Client: The target is the Tll1059 protein from Cyanophyceae, possibly just one domain of it. The site is mostly helical, with some adjoining loops, and the binder is a 77-residue minibinder.

Target sequence: MVSSPSPLTSTDLNALAERIRMAAAQANGNVHDLLALLRLLEQLHREICDNQFQAALPTNRQALYKLLRDIETNGGWPYIPRKRLESFLGLVQEASDPHER

Starting binder: GLRELLRRIERAESEKEAVRIAKRFASESLDRILERLRRDLSEEAYREAEEELEKIFGAAYIIALYEIKQEEKERNQ

Backbone model:
């Protein structure tokens, strides 16, 4: 029995991955169903990043540096959504968003 | 590389400067990678570019989320 809150285990993640792989296999050969699954996964990734992940981020640069170093060592970088990448690189949005801090 | 980005972010004078450093580093890294690919179109060069970009943009994304968190903190104070 784990304490509350419970850590997310590799067994938990593997079970989620298996269910997603089964859905992809069920959709095999159907581009529209596969696209719907890809859209769902992108949506969930964005929601988790913008809510739970952001809320869990450190509140100071030293702790942020340590987190980034840990990811550099162990891997597992999140993917940046296209719109945010464009804004971050200053392609279209930096020219039109002078209020970015 | 990525270690240099992390060092500069740690030493930045402010949170805004850390984000600007990350944006500039990501843009410059992309330019460098594209220039190298113009000289070498091998599958190995493409794989190396993908790995480097994954790290750079992944770090940039985390830093962008951090910036939003700091902006929310300032607004609530």
């Amino acid at each position: 029995m784990v304490s509350s809150p419970s850590p997310l285990t590799s067994t938990d993640l593997n079970a989620l991955a298996e269910r997603i792989r089964m859905a992809a296999a069920q959709a095999n050969g159907n581009v529209h169903d596969l696209l719907a699954l890809l859209r769902l996964l992108e949506q969930l990734h964005r929601e988790i990043c913008d809510n739970q992940f952001q809320a869990a981020l450190p509140t100071n640069r030293q702790a942020l540096y340590k987190l980034l170093r840990d990811i550099e060592t162990n891997g597992g970088w999140p993917y940046i959504p296209r719109k945010r990448l464009e804004s971050f690189l200053g392609l279209v949005q930096e020219a039109s968003d002078p209020h970015e801090r | 590389g990525l270690r240099e980005l992390l060092r500069r972010i740690e030493r930045a004078e402010s949170e805004k400067e850390a984000v600007r450093i990350a944006k500039r580093f990501a843009s410059e890294s992309l330019d460098r990678i594209l220039e190298r690919l113009r000289r070498d179109l091998s599958e190995e060069a493409y794989r190396e570019a993908e790995e480097e970009l994954e790290k750079i943009f992944g770090a940039a994304y985390i830093i962008a989320l951090y910036e939003i968190k700091q902006e929310e903190k300032e607004r609530n104070q």

Consultant: Every structure and binding outcome here is computed, not measured. Each design is compared with the parent, meaning the best design so far.

Client: Can you help me understand how L2K with R3S affects recognition of the target?

Consultant: Predicted recognition suffers. In the parent's first helix, L2 rests against target E72 and W77, and R3 forms a salt bridge with that glutamate. The variant has no reliable pose, and either substitution could be responsible.

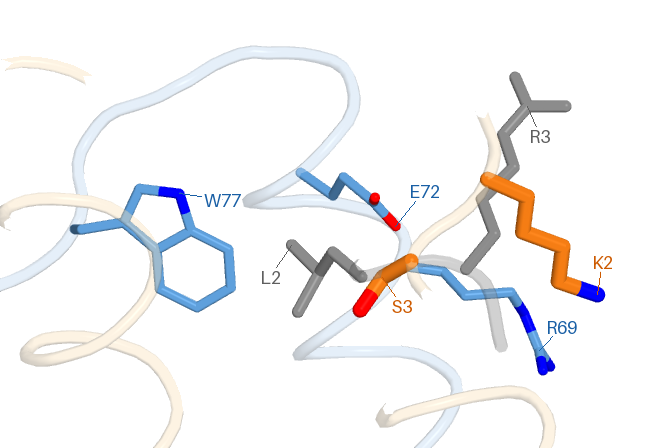
L2K and R3S near target R69, E72 and W77, with old side chains gray, new ones orange and target residues blue. These views use one predicted model apiece and draw its polar contacts as dashes; the discussion ignores those that don't recur across predictions.

Client: Gain, loss or no change from R3D with R20E?

Consultant: No real change is predicted. Binder R3 pairs with target E72 but sits near the like-charged R69. Aspartate reverses that arrangement, plausibly an even trade. Neither residue at binder position 20 makes steady contact.

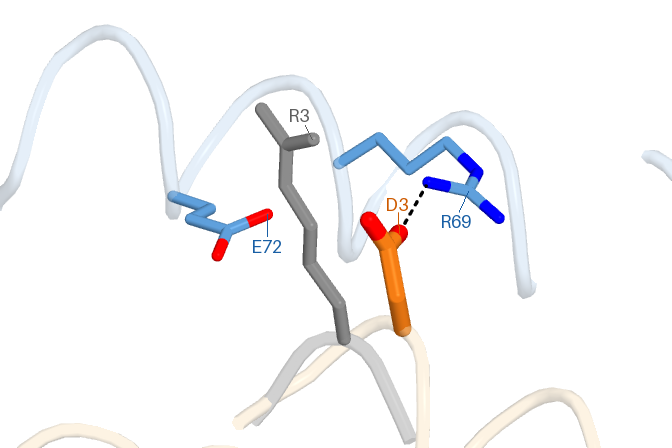
R3D beside target R69 and E72.

Client: Is F57Y harmful or helpful?

Consultant: Neither, apparently, in the model. In the binder's third helix, phenylalanine contacts target L85 and L89, while tyrosine contacts R82 and L85. The ring seems to serve either way, and the parent stays.

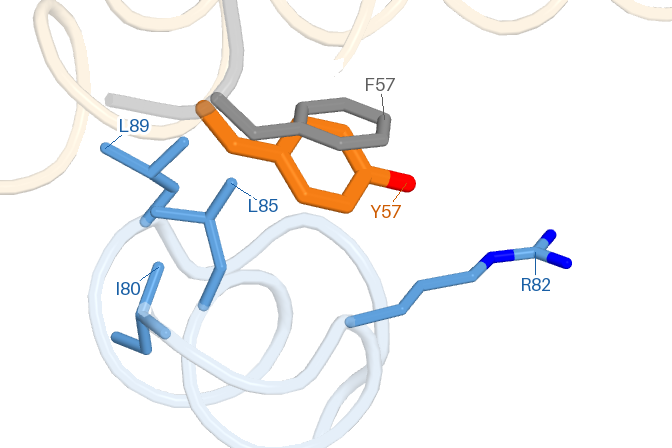
F57Y among target I80, R82, L85 and L89.

Client: Does binding rise after A59P?

Consultant: No, predicted binding stays flat. Proline lies against target W77 as alanine does, although binder K55 loses its contact there. Proline often disrupts helices, but this compact side chain seems tolerated.

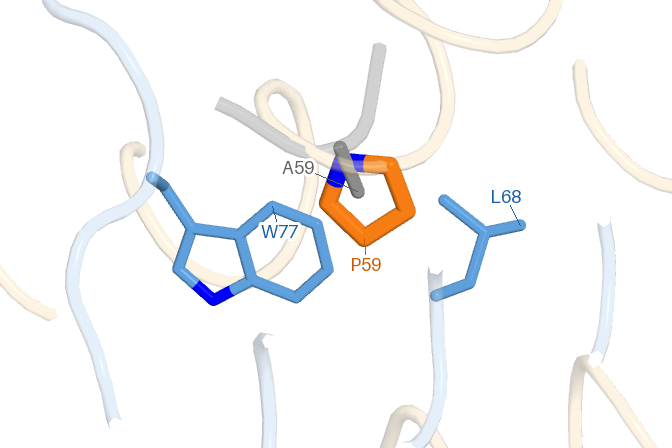
A59P near target L68 and W77.

Client: Would swapping the parent for the Y61R variant improve our hit?

Consultant: No, it is a predicted setback. Binder Y61 nestles against target C49, the P78 to P81 loop and R84. With arginine, no dependable pose emerges. A flexible, charged chain probably cannot replace the ring in this largely nonpolar niche.

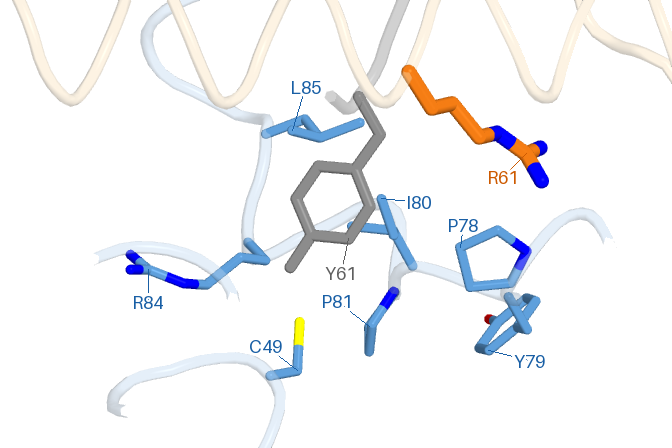
Y61R beside target C49, P78, Y79, I80 and R84.

Client: What does A26F do to recognition?

Consultant: Computed recognition looks essentially the same. Both residues reach target F88 from the binder's second helix, so the larger nonpolar surface appears to add little.

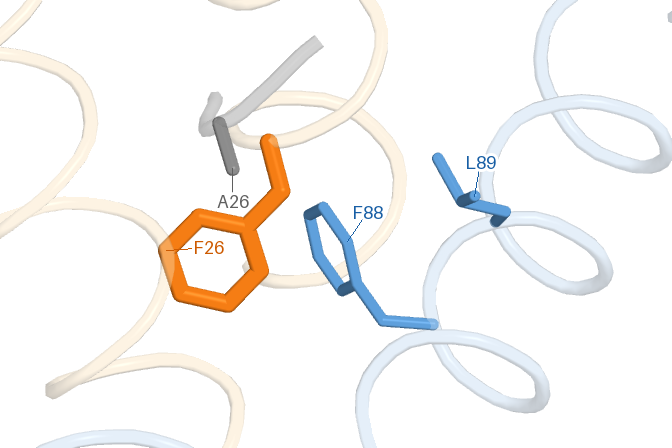
A26F near target F88 and L89.

Client: Is K23T a gain, a loss or no change?

Consultant: A large predicted gain, and this becomes the parent. Lysine lies against target F88, whereas threonine meets L85 and L89. Binder V19 now reaches target V92, L30 reaches R82, and K55 forms a salt bridge with target E72, though a few other contacts lapse. A short, uncharged side chain probably lets the second helix settle against these leucines.

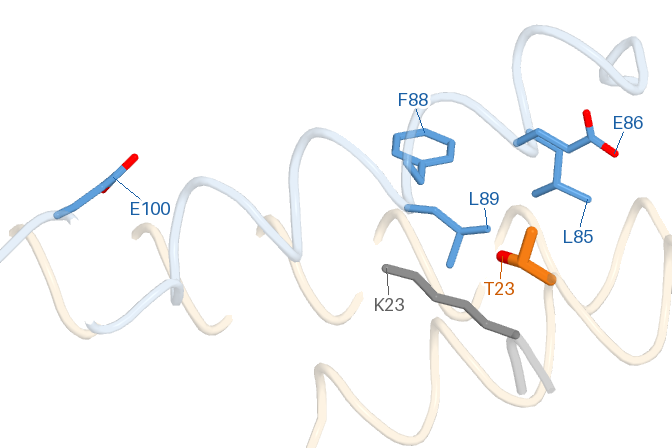
K23T among target L85, F88 and L89.

Client: Do I9P and L65F together harm or help?

Consultant: They apparently do great harm to predicted binding. Binder I9 touches target Y65 and makes backbone hydrogen bonds with it and R61, while binder L65 fits against target F53 and Q54. The variant cannot be placed with confidence. Proline may distort the first helix, or phenylalanine may crowd its neighbours.

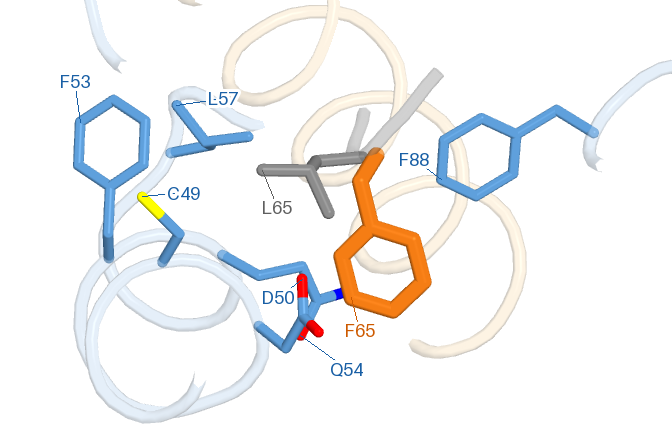
L65F, overlaid on the parent's pose, near target F53, Q54 and L57.

Client: Can you determine whether binding rises after A59M with E72L?

Consultant: No, predicted binding falls sharply, leaving no trustworthy pose. Binder A59 sits against target W77, while the binder's own E72 has no steady partner. Methionine may be too long where alanine and proline fit, but E72L could also contribute.

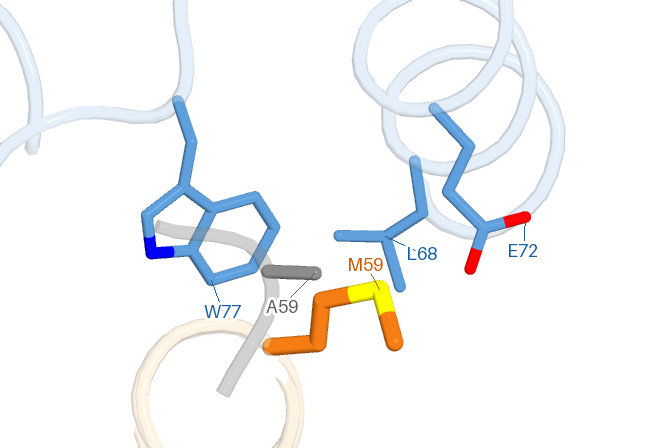
A59M near target L68, E72 and W77.

Client: Would the variant with G58L and L65Y improve on the parent?

Consultant: No, the model shows a major setback. Binder G58 only grazes target W77 and P78, and L65 contacts target F53 and Q54. Both substitutions add bulk, and the pose becomes uncertain. Crowding is plausible, but neither ring at position 65 is tested alone.

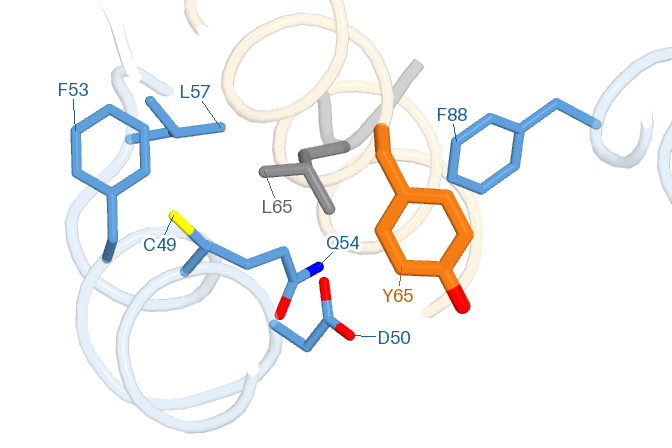
L65Y, overlaid on the parent's pose, near target F53, Q54 and L57.

Client: I wonder how L2N with I9W affects recognition.

Consultant: Predicted recognition suffers badly, with no convincing pose. Asparagine replaces the nonpolar binder side chain lying on target E72 and W77, and tryptophan puts a much larger one beside target Y65. Lost packing and poor fit are both possible explanations.

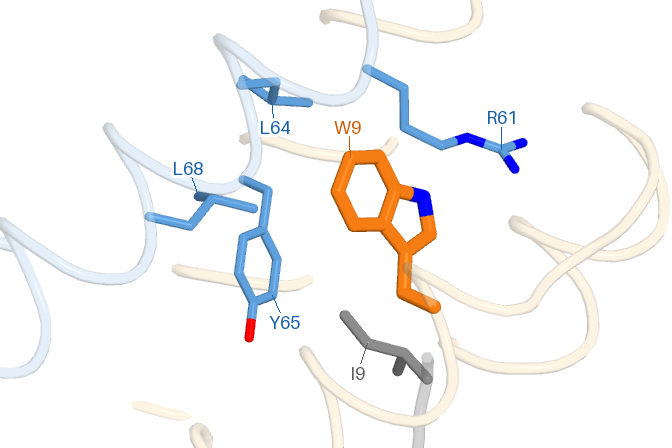
I9W near target R61, L64, Y65 and L68.

Client: Gain, loss or no change from Y66F with K69R?

Consultant: A predicted gain, and both are carried forward. Binder F66 gives up tyrosine's hydrogen bond to the target R61 backbone and its contacts with P58 and T59, but keeps N60, R61 and L64 and adds L57. Binder K69 hydrogen-bonds to the backbone of target A55 and L57, and arginine extends this to Q54 and P58. Its broad, donor-rich tip should suit carbonyls at a helix end. Binder E67 also gains a salt bridge with target R61. Neither substitution can take sole credit.

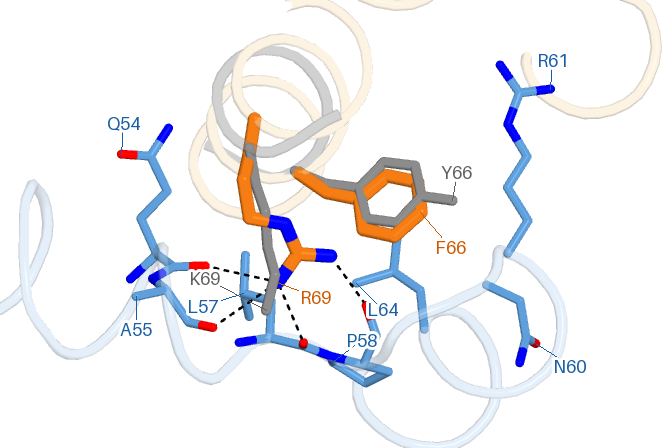
Y66F and K69R beside target Q54, A55, L57, P58, N60, R61 and L64.

Client: Is F57Y with E72K harmful or helpful?

Consultant: Helpful, apparently, by prediction, so both join the parent. Tyrosine contacts target I80, R82 and L85 just as phenylalanine does, and binder position 72 has no steady partner before or after. The contacts do not explain the gain, and F57Y alone is neutral in the starting design.

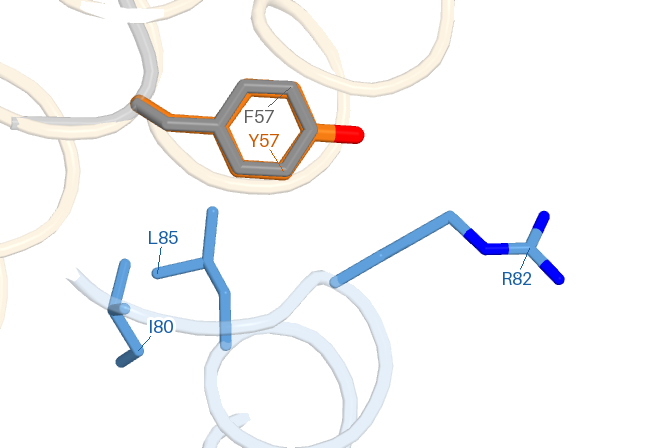
F57Y beside target I80, R82 and L85.

Client: Does binding go up after T23R with Y61Q?

Consultant: No, computed binding drops steeply, and no reliable pose remains. Binder T23 sits against target L85 and L89, where arginine would restore a long, charged chain. Binder Y61 contacts target C49, P78, Y79, I80 and F88 and hydrogen-bonds to D50, a fit glutamine is unlikely to match. Either could account for the drop.

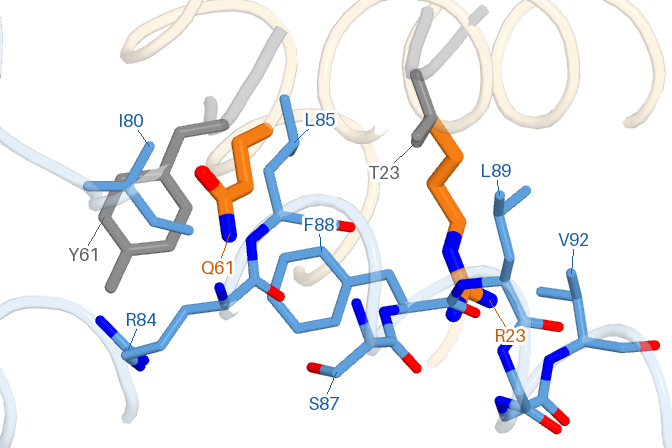
T23R and Y61Q, overlaid on the parent's pose, near target I80, R84, L85, F88 and L89.

Client: Would moving to the A60H variant improve our hit?

Consultant: No, it is a severe predicted setback. Binder A60 tucks against target L85, and histidine yields no credible pose. The space probably cannot take a larger, more polar side chain.

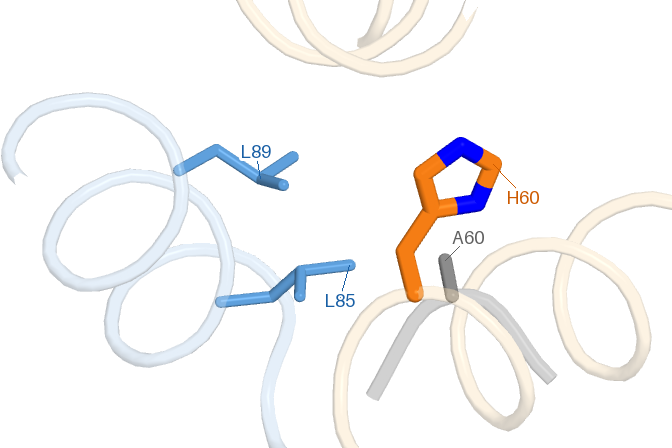
A60H near target L85 and L89.

Client: Can you help me understand the effect of E10F with Y61R on recognition?

Consultant: Modelled recognition suffers greatly. Binder E10 merely brushes target Y65, whereas Y61 supplies extensive packing and the hydrogen bond to target D50. The variant has no dependable pose. Y61R is unfavorable alone in the starting design, making it the likelier cause, though E10F may contribute.

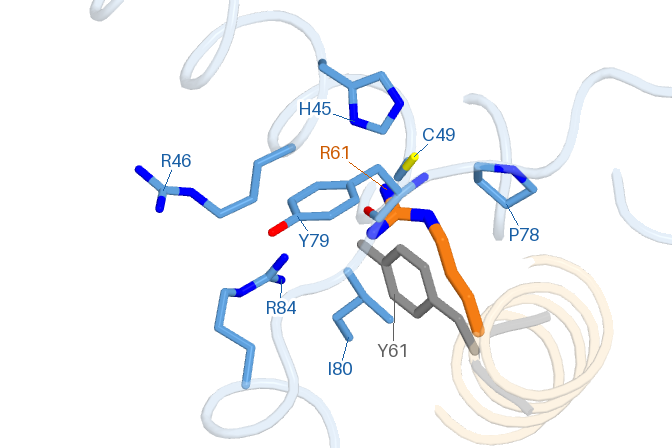
Y61R, overlaid on the parent's pose, near target R46, C49, P78, Y79 and I80.

Client: Which design comes out best overall?

Consultant: The one carrying K23T, F57Y, Y66F, K69R and E72K. It is predicted to bind far better than the start, with a confidently modelled interface.

Final binder: GLRELLRRIERAESEKEAVRIATRFASESLDRILERLRRDLSEEAYREAEEELEKIYGAAYIIALFEIRQEKKERNQ

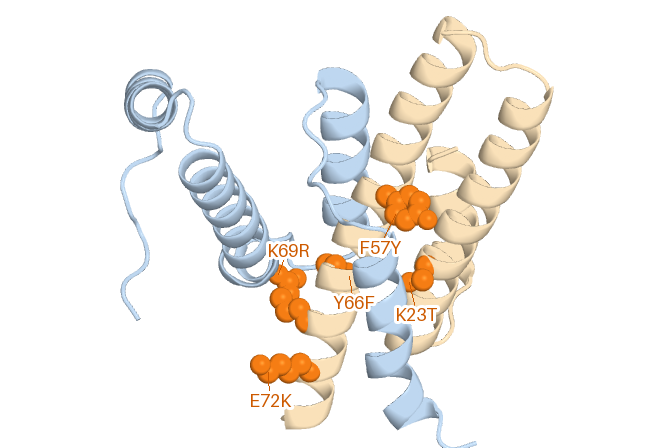
The final complex, with the target pale blue, the binder pale orange and side chains that differ from the start as orange spheres.

Client: What does this target want from a binder?

Consultant: The predictions favor a largely nonpolar third helix as the core of the interface. Binder Y61 supplies a ring against target C49 and the P78 to I80 loop, plus a hydrogen bond to D50. Binder I62, I63 and L65 provide aliphatic packing around target F53 and L68, and rings at binder positions 57 and 66 cover target L85 and L64, respectively. Compact residues suit binder positions 59 and 60, against target W77 and L85.

On the second helix, the clearest predicted gain comes from threonine at 23, facing target L85 and L89. At the edges, the favored design has binder R69 bonding to the target backbone around Q54 to P58, with K55 and E67 pairing with target E72 and R61.

The predictions argue against losing the ring at binder position 61, putting histidine at 60 or having a long, charged chain at 23. Extra bulk at 58, 59 or 65 and replacement of L2 or I9 also look risky, though that evidence comes only from paired substitutions.